Client: One tryptophan, the only one in this target, sits in a loop of a site that is otherwise mostly helical. The target is a UBA-like domain-containing protein from an arthropod, and the binder is an antibody Fv with a heavy and a light variable domain.
Target sequence: MDSLREQVMINQFVSAAGCARDQAIQLLQSTHWQFETALSMFFQESNACHSNPHFKAVSLVFITISIHVFSHII
Starting design, heavy and light: VH: EVQLVESGGGLVQPGGSLRLSCAASGFTISDHSMHWVRQAPGKGLEWVASIDLKYDYTSYADSVKGRFTISADTSKNTAYLQMNSLRAEDTAVYYCARPPKYFPYSDSEYNGGYWGQGTLVTVSS VL: DIQMTQSPSSLSASVGDRVTITCRASQSSYSFVAWYQQKPGKAPKLLIYSASRLQSGVPSRFSGSRSGTDFTLTISSLQPEDFATYYCQQSFNSPYTFGQGTKVEIK

Predicted structure:
């Protein structure tokens, strides 16, 4: 994978997830740089203690927006 | 085939400086993150610092921030830990380590974690 | 910061015993937890990474598991060479903290 593309994905992940950069690197690497999978994984554990549908809907909106932004860069 | 060899430890007075080296072989350090981990005599393991050259990322334990600097020289395939303003509590064996990579499908040797033998740093008057 | 609370601090066991050691993370580390073995005077050695994946060359009597923030290292049948100190470490968020260690001693 292109190092520049990976750096862009890290930056977008940090922006979308609101997480630390090392957390983004770890999640992206562990999912073979599959952005949607990594982002879904992050929000499932960060927000999984809630059964509230509003939190799930907000998380899904973040994932959808992040994929859209990523598509326009790649 | 992966080897890490630390060097540069020794006896130093408080306030002094040392530079540790970690010579790597069997892999390219720019493809991995590298860690320094220390162990005070009779104590547990303490993470000290990390570098990832590919993503231009460094991080430090609070106990060493502002005093220690992790770096690497890809032409020598070597990582370094510059230690300044040393204190008695910095006395430890210092290990360099290559942490494992976390991949869903791979247990290959290039994903595994490895440690050097350690180098002793003693900070004493 | 993620704290790793390891238990027990020490245990005594006989060859052939099943041994379990646990680590609890103070918040989710996902599966970014590794287990290390250290013998006196030697460098640590990676046993388990990603909570449950066996490092190449490590005997199959070692296994790891995760339940939420609880991580377990199991030795199914203790061997003489397994008397050592064991550490967990989380690698999700800096600082990449270790547990305080578990010394496994001969009974």
């Amino acid at each position: 994978m292109d190092s520049l593309r990976e750096q862009v994905m890290i930056n977008q992940f940090v922006s979308a997830a609101g997480c630390a950069r090392d957390q983004a690197i770890q999640l992206l690497q562990s999912t073979h740089w599959q952005f949607e999978t990594a982002l879904s994984m992050f929000f499932q554990e960060s927000n999984a203690c809630h059964s509230n549908p509003h939190f799930k809907a907000v998380s899904l909106v973040f994932i959808t927006i992040s994929i859209h932004v990523f598509s326009h860069i790649i | 085939e992966v080897q890490l060899v630390e060097s540069g430890g020794g006896l130093v007075q408080p306030g002094g400086s040392l530079r540790l080296s970690c010579a790597a072989s069997g892999f390219t350090i720019s493809d991995h993150s590298m860690h320094w981990v220390r162990q005070a005599p009779g104590k547990g393991l303490e993470w000290v610092a990390s570098i990832d050259l590919k993503y231009d990322y460094t991080s430090y334990a609070d106990s060493v921030k502002g005093r220690f600097t992790i770096s690497a020289d890809t032409s020598k395939n070597t990582a370094y830990l510059q230690m300044n303003s040393l204190r008695a509590e910095d006395t430890a064996v210092y290990y360099c380590a290559r942490p494992p990579k976390y991949f869903p499908y791979s247990d290959s040797e290039y994903n595994g974690g490895y440690w050097g033998q350690g180098t002793l740093v003693t900070v004493s008057s | 910061d993620i704290q790793m609370t390891q238990s027990p601090s020490s245990l005594s066991a006989s060859v052939g015993d099943r041994v379990t050691i646990t680590c609890r993370a103070s918040q989710s580390s996902y599966s970014f937890v590794a287990w290390y073995q250290q013998k006196p005077g030697k460098a640590p050695k990676l046993l388990i990474y990603s909570a449950s994946r066996l490092q190449s060359g490590v005997p199959s009597r070692f296994s790891g598991s995760r339940s939420g923030t609880d991580f377990t290292l199991t030795i199914s049948s203790l061997q003489p060479e397994d008397f050592a100190t064991y550490y967990c470490q989380q690698s999700f968020n800096s600082p990449y903290t270790f547990g305080q260690g578990t010394k496994v001693e001969i009974k």
What reaches that tryptophan, and what holds the rest of the site?

Consultant: Heavy Y55 reaches it. In the model it packs on the target's W33, I10, I25 and E6. Next to it, heavy K54 forms a salt bridge with E6, while heavy F103 and P104 in CDR-H3 lie against Q29, S30 and H32. The light chain covers the other side: Y30 and F32 in CDR-L1 pack around L27, light R66 pairs with E45, and CDR-L3 works along D22, Q23 and Q26. I name the chain for binder residues; the others belong to the target. Numbering runs straight along each chain. The structures are computed, and so is each effect on binding, judged from how a structure prediction model scores the interface; nothing here is measured.

Client: Take two light-chain changes together, S28→E in CDR-L1 and F92→P in CDR-L3. What do they do?

Consultant: Light S28 hydrogen-bonds to the target's E45, and light F92 packs on Q23 and L27. With both changes, predicted affinity decreases sharply, so the starting design remains the current lead. The model settles on no reliable placement for this variant, so its new contacts can't be read. One plausible reason is that proline has no aromatic ring to lay against L27, but the two changes aren't separated.

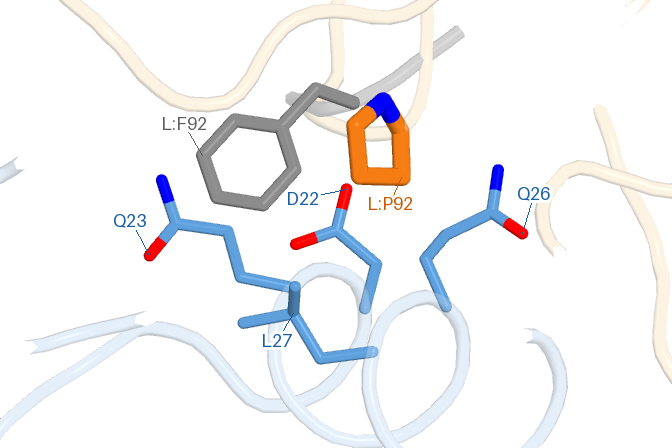
Light F92→P, laid onto the earlier design's pose, with the old side chain in gray, the new one in orange and the target's D22, Q23, Q26 and L27 in blue. The close-ups each come from a single predicted structure, whose polar contacts are dashed; the discussion ignores those that don't recur across predictions.

Client: And the residue at the tryptophan, heavy Y55→R on its own?

Consultant: Heavy Y55, in CDR-H2, does several jobs. It hydrogen-bonds to the target's E6, packs on E6, I10, I25 and W33, and its backbone hydrogen-bonds to R21. The arginine variant is a poorer predicted binder, and the lead doesn't change. Its placement is too uncertain to list contacts. Perhaps a charged chain suits the nonpolar surface of I10, I25 and W33 less well than an aromatic ring.

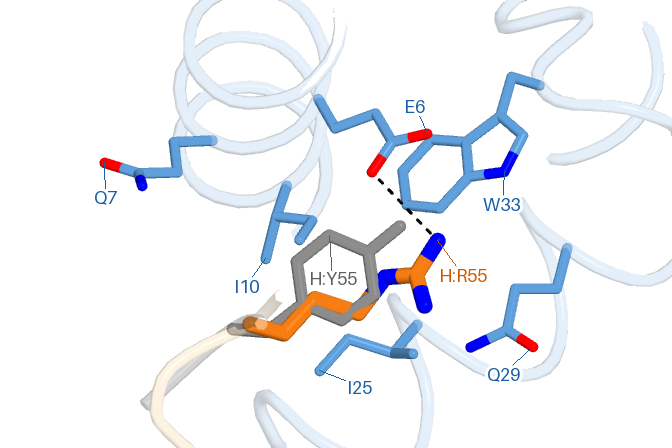
Heavy Y55→R near the target's E6, Q7, I10, I25, Q29 and W33.

Client: At the end of CDR-L3, what about light S94→V with light Y96→F?

Consultant: Both old residues address the target's D22, S94 through a backbone hydrogen bond and Y96 through a hydrogen bond. The pair is predicted to weaken binding and isn't kept. Again the model offers no dependable pose. Phenylalanine lacks tyrosine's hydroxyl, so losing the Y96 bond to D22 is a likely factor, though valine's share is unknown.

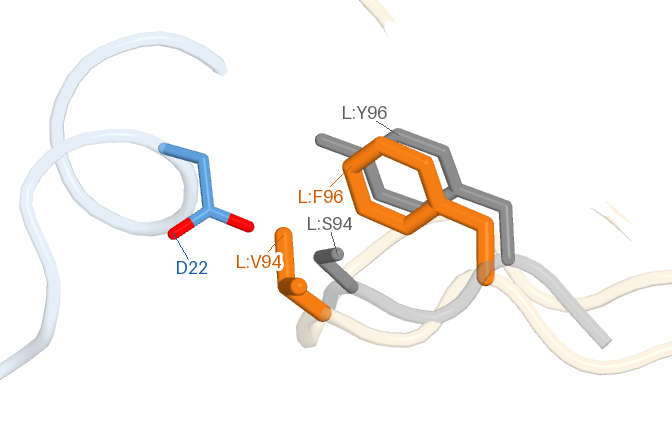
Light S94→V and Y96→F beside the target's D22.

Client: Does a larger ring work in CDR-L1, with light Y30→W alone?

Consultant: Light Y30 packs on the target's L27, M41, F42 and E45, and its side chain hydrogen-bonds to the backbone of F42. Predicted affinity falls with tryptophan, and Y30 stays. The new ring still packs on L27, F42 and E45, but the contact with M41 and the hydrogen bond to F42 are gone. Tryptophan is bulkier and has no hydroxyl, which may be why it is a poor substitute.

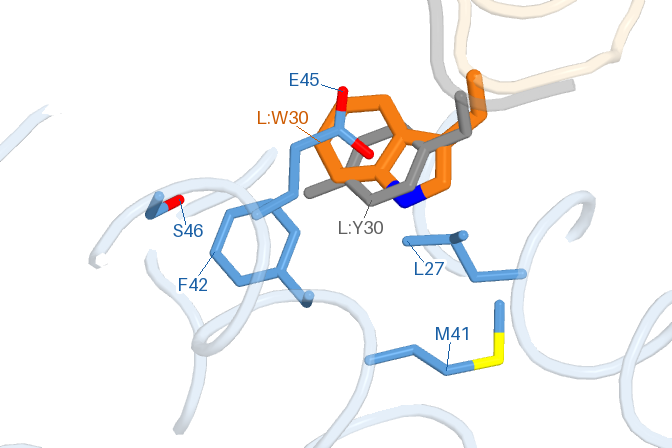
Light Y30→W near the target's L27, M41, F42, E45 and S46.

Client: Now one change on each chain: heavy Y57→K and light F32→H.

Consultant: Heavy Y57, in CDR-H2, packs on the target's R21 and D22 and hydrogen-bonds to D22. Light F32 packs on Q26, L27 and S30. Together the changes are predicted to impair binding severely, so neither is carried forward. No trustworthy placement comes out for either new residue. Histidine is more polar than phenylalanine, a probable drawback against L27, but lysine may be just as responsible.

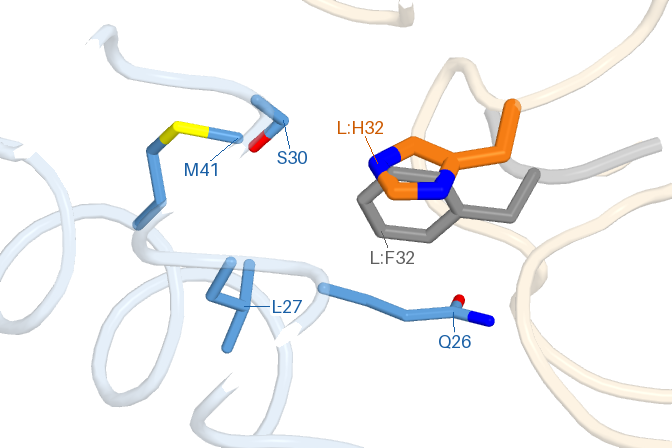
Light F32→H near the target's Q26, L27, S30 and M41.

Client: What if light Y30 becomes D while light N93 becomes F?

Consultant: Light Y30 has the contacts I described around L27 and F42, and light N93 both packs on and hydrogen-bonds to the target's Q23. This variant is predicted to weaken binding, and the lead stands. Light D30 keeps only E45, and light F93 packs on Q23 without the hydrogen bond. Elsewhere, heavy Y105 now packs on H32 and light S94 hydrogen-bonds to D22. Placing one negative charge near another, D30 beside E45, probably hurts, though F93 may contribute.

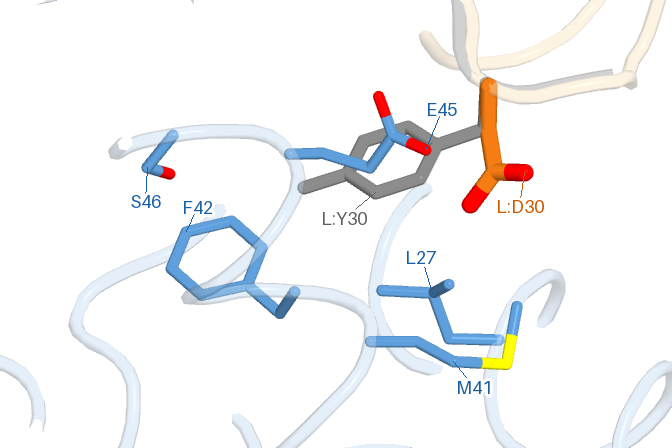
Light Y30→D near the target's L27, M41, F42, E45 and S46.

Client: Next, heavy K54→R with light F32→P.

Consultant: Heavy K54 forms the salt bridge with the target's E6, and light F32 packs on Q26, L27 and S30. Predicted affinity drops by a large margin, and both original residues stay. The pose is again unresolved. Arginine keeps the positive charge, so the loss of the phenylalanine ring looks the likelier problem, although the pair doesn't prove it.

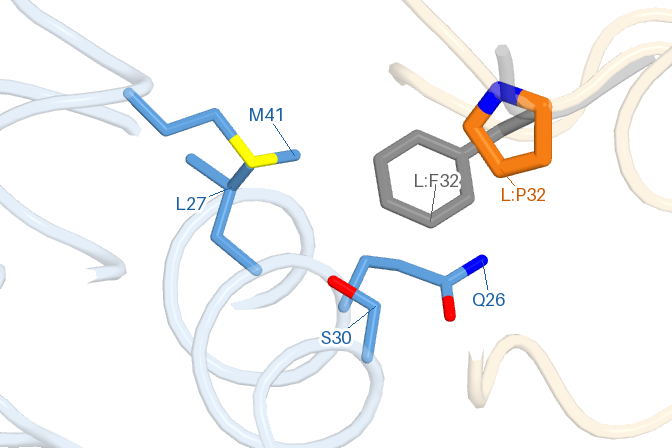
Light F32→P, laid onto the earlier design's pose, near the target's Q26, L27, S30 and M41.

Client: Back to heavy Y57. How does Y57→L do by itself?

Consultant: The tyrosine packs on the target's R21 and D22 and hydrogen-bonds to D22. Predicted affinity is essentially unchanged with leucine, so the change isn't adopted. Heavy L57 still packs on R21 and D22 without the hydrogen bond. Nearby, heavy Y55 gains a hydrogen bond to Q29 and loses its backbone one to R21. Side-chain bulk may matter more here than the hydroxyl.

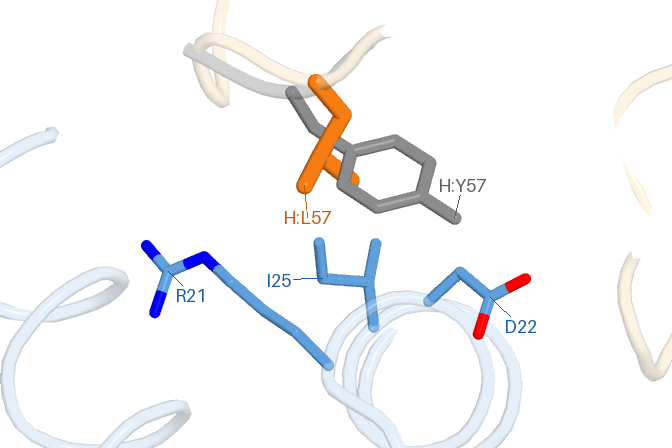
Heavy Y57→L near the target's R21, D22 and I25.

Client: And heavy Y57→K once more, this time with light S28→K?

Consultant: Here the old contacts are heavy Y57 on the target's R21 and D22, and light S28's hydrogen bond to E45. The double variant is a far poorer predicted binder, and the lead is untouched. Its contacts can't be read with any confidence. A second positive charge close to R21 is a reasonable suspect, since uncharged leucine is tolerated at heavy 57, but light K28 could also be at fault.

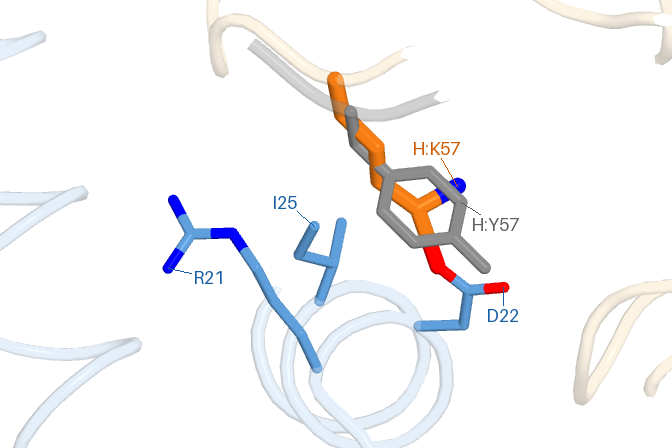
Heavy Y57→K near the target's R21, D22 and I25.

Client: What about both light-chain phenylalanines at once, F32→S and F92→H?

Consultant: Light F32 packs on the target's Q26, L27 and S30, and light F92 on Q23 and L27, so both lean on the same leucine. Replacing them is predicted to weaken binding drastically, and both phenylalanines remain. The model finds no firm pose. Both replacements are more polar, which fits poorly with L27, but the result doesn't divide the blame.

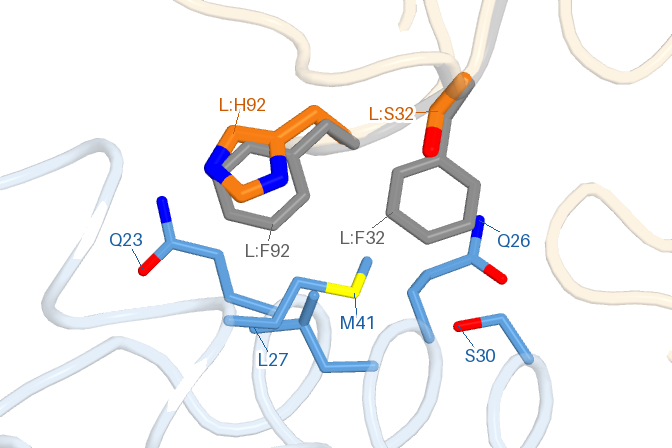
Light F32→S and F92→H, laid onto the earlier design's pose, near the target's Q23, Q26, L27, S30 and M41.

Client: Then the pair facing D22 again, now as light S94→D and light Y96→S.

Consultant: The starting contacts are the same: a backbone hydrogen bond from S94 and a hydrogen bond from Y96, both to the target's D22. Predicted affinity falls steeply, and the lead keeps S94 and Y96. There is no reliable placement to inspect. An aspartate at light 94 would bring negative charge toward D22, a likely penalty, while the much smaller serine at 96 may add to it.

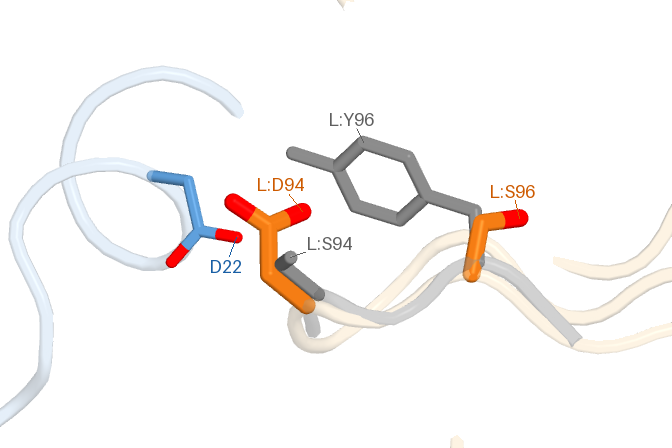
Light S94→D and Y96→S beside the target's D22.

Client: Move to CDR-H3, with heavy F103→Y and heavy Y105→D together.

Consultant: Heavy F103 packs on the target's Q29 and H32; heavy Y105 has no lasting contact. The pair is predicted to improve binding, so both changes enter the current lead. Heavy Y103 packs on Q29 only, and heavy D105 merely grazes H32. Light S91 adds a hydrogen bond to Q26, while light N93 stops packing on Q23 and light S94 loses its backbone bond to D22. These contacts don't explain the gain.

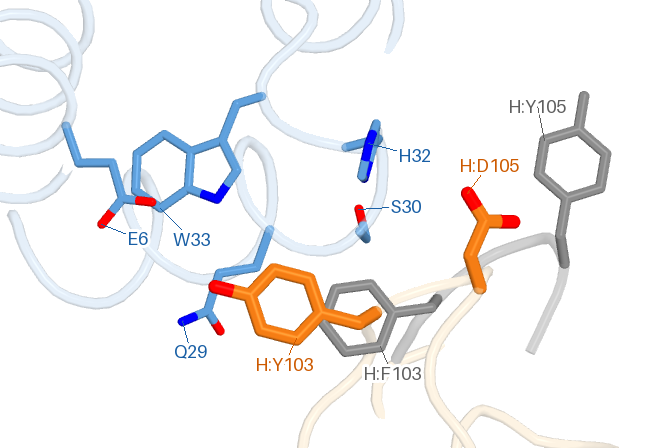
Heavy F103→Y and Y105→D near the target's E6, Q29, S30, H32 and W33.

Client: From that lead, try heavy Y103→D with light N93→T.

Consultant: Heavy Y103 now packs on the target's Q29, and light N93 hydrogen-bonds to Q23. Predicted affinity rises again, and both changes are carried forward. Heavy D103 has no steady contact, while light T93 keeps the hydrogen bond and also packs on Q23. The backbones of heavy K54 and light S94 hydrogen-bond to Q7 and D22. The added contact at Q23 may help, but credit can't be assigned within the pair.

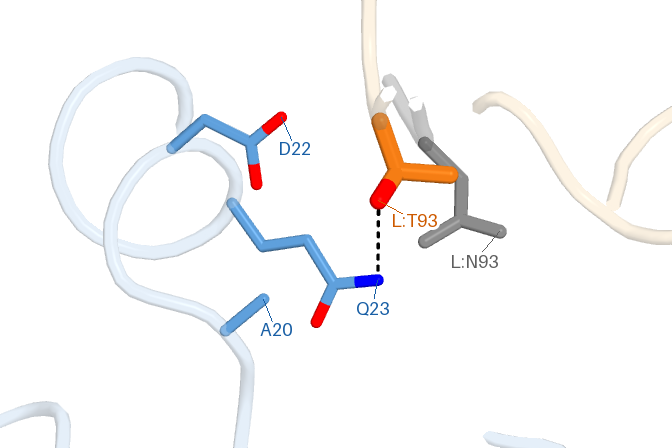
Light N93→T near the target's A20, D22 and Q23.

Client: Does another acid in that loop, heavy S106→D, add anything?

Consultant: Heavy S106 has no steady contact with the target. The variant is predicted to bind about as well as the lead, so serine stays. Heavy D106 touches nothing consistently either, although heavy P104 now packs on S30. With the changed side chain away from the target, a small effect is unsurprising.

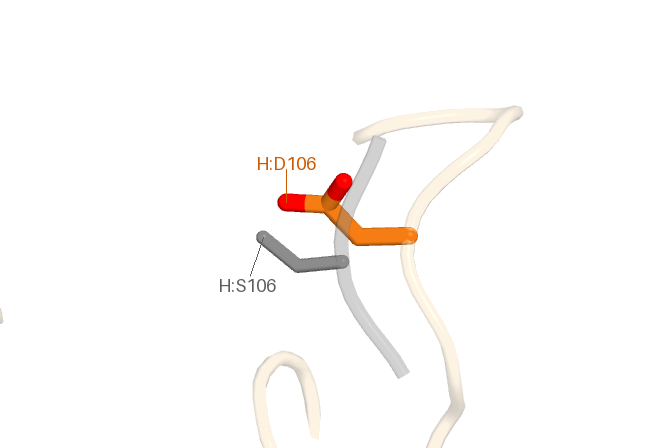
Heavy S106→D, with no target residue close enough to be drawn.

Client: And heavy Y102→P, alone?

Consultant: Heavy Y102 only brushes the target's Q29 and S30. The proline variant is a better predicted binder and becomes the current lead. Heavy P102 packs properly on Q29 and S30, and heavy P104 packs on S30 too. The firmer contact at 102 is a plausible reason; P104's contact alone is a weaker one, since it also appears with heavy D106 without a predicted gain.

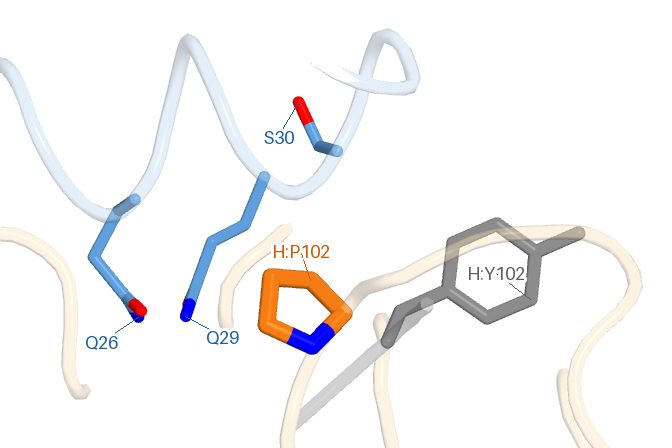
Heavy Y102→P near the target's Q26, Q29 and S30.

Client: With that in place, what about heavy D52→Y and heavy Y55→R?

Consultant: Heavy D52 makes no steady contact, and heavy Y55 still has its contacts with the target's E6, I10, I25, W33 and R21. Predicted affinity hardly moves, and the lead is retained. Heavy Y52 packs on I25 and hydrogen-bonds to Q29. Heavy R55 forms a salt bridge with E6, keeps packing on I10, I25 and W33, and keeps its backbone bond to R21. Heavy D56 and P102 also gain contacts, with R21 and Q26, but heavy K54 loses its salt bridge with E6. One positive charge seems to replace another at E6, which could explain the even result.

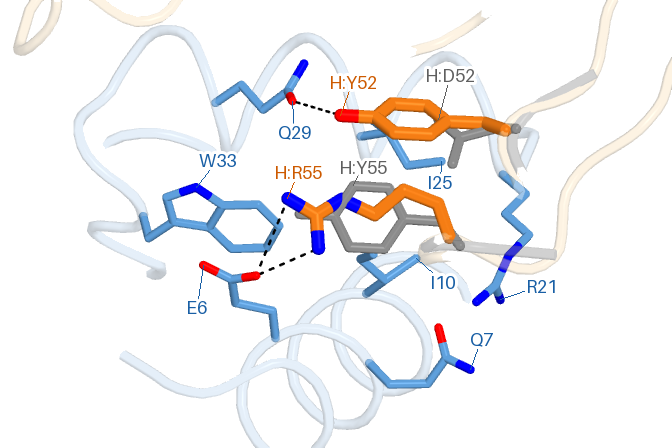
Heavy D52→Y and Y55→R near the target's E6, Q7, I10, R21, I25, Q29 and W33.

Client: And heavy D52→Y with heavy K101→Y instead?

Consultant: Heavy D52 is again without a steady partner, and heavy K101 just skims the target's Q29. The pair leaves predicted affinity about level, so neither change is taken up. Heavy Y52 packs on I25 and hydrogen-bonds to Q29, and heavy Y101 packs on Q29. The contacts don't show why these additions bring no predicted benefit.

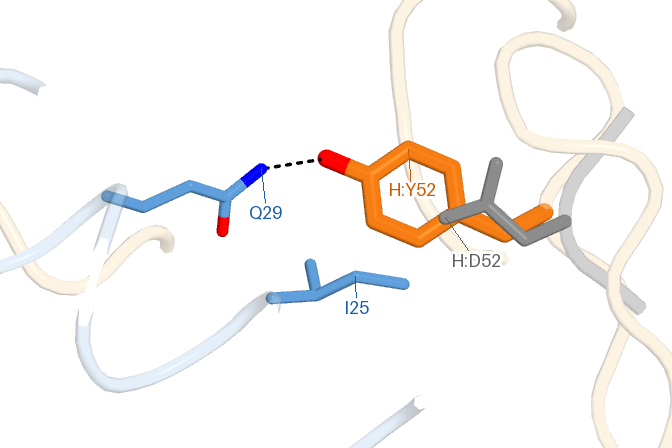
Heavy D52→Y near the target's I25 and Q29.

Client: Which design stands at the end?

Consultant: The one carrying heavy Y102→P, F103→D and Y105→D with light N93→T. Its predicted affinity is far higher than the starting design's, though whether it truly binds is unknown.
Final design, heavy and light: VH: EVQLVESGGGLVQPGGSLRLSCAASGFTISDHSMHWVRQAPGKGLEWVASIDLKYDYTSYADSVKGRFTISADTSKNTAYLQMNSLRAEDTAVYYCARPPKPDPDSDSEYNGGYWGQGTLVTVSS VL: DIQMTQSPSSLSASVGDRVTITCRASQSSYSFVAWYQQKPGKAPKLLIYSASRLQSGVPSRFSGSRSGTDFTLTISSLQPEDFATYYCQQSFTSPYTFGQGTKVEIK

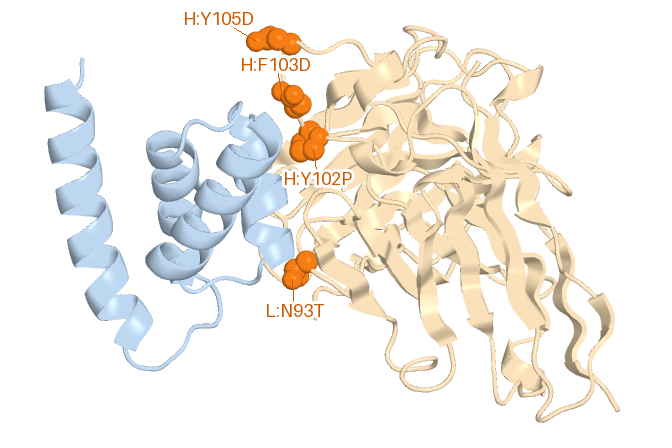
The whole final complex, with the target in pale blue, the binder in pale orange and the side chains that differ from the start as orange spheres.

Client: So what does this target want from a binder?

Consultant: The predictions favor large, mostly nonpolar rings around the target's L27. Light F32 and F92 appear to carry much of the interface: every replacement tried there comes with a sharp predicted loss, though always alongside a second change. Light 30 favors tyrosine, which combines a ring with a hydroxyl. Tryptophan alone is predicted to be worse, and aspartate, tried in a pair, faces E45.

On the heavy side, position 55 favors an aromatic residue against I10, I25 and W33. Arginine alone is predicted to weaken binding, but holds level when paired with heavy Y52. Position 57 needs bulk more than a hydroxyl, and lysine is best avoided, though it is never tested alone. Heavy K54 suits E6, but arginine there is tried only in a losing pair.

At D22, keep light S94 and Y96, and be wary of adding negative charge. At Q23, a small residue that can both hydrogen-bond and pack, such as threonine, looks favorable. In CDR-H3, proline at 102 has the clearest support, because it is tested alone; the aspartates at 103 and 105 arrive in pairs, and their contacts don't explain the gains. Finally, extra contacts aren't a goal in themselves: heavy Y52 adds some in both of its variants, with no predicted gain.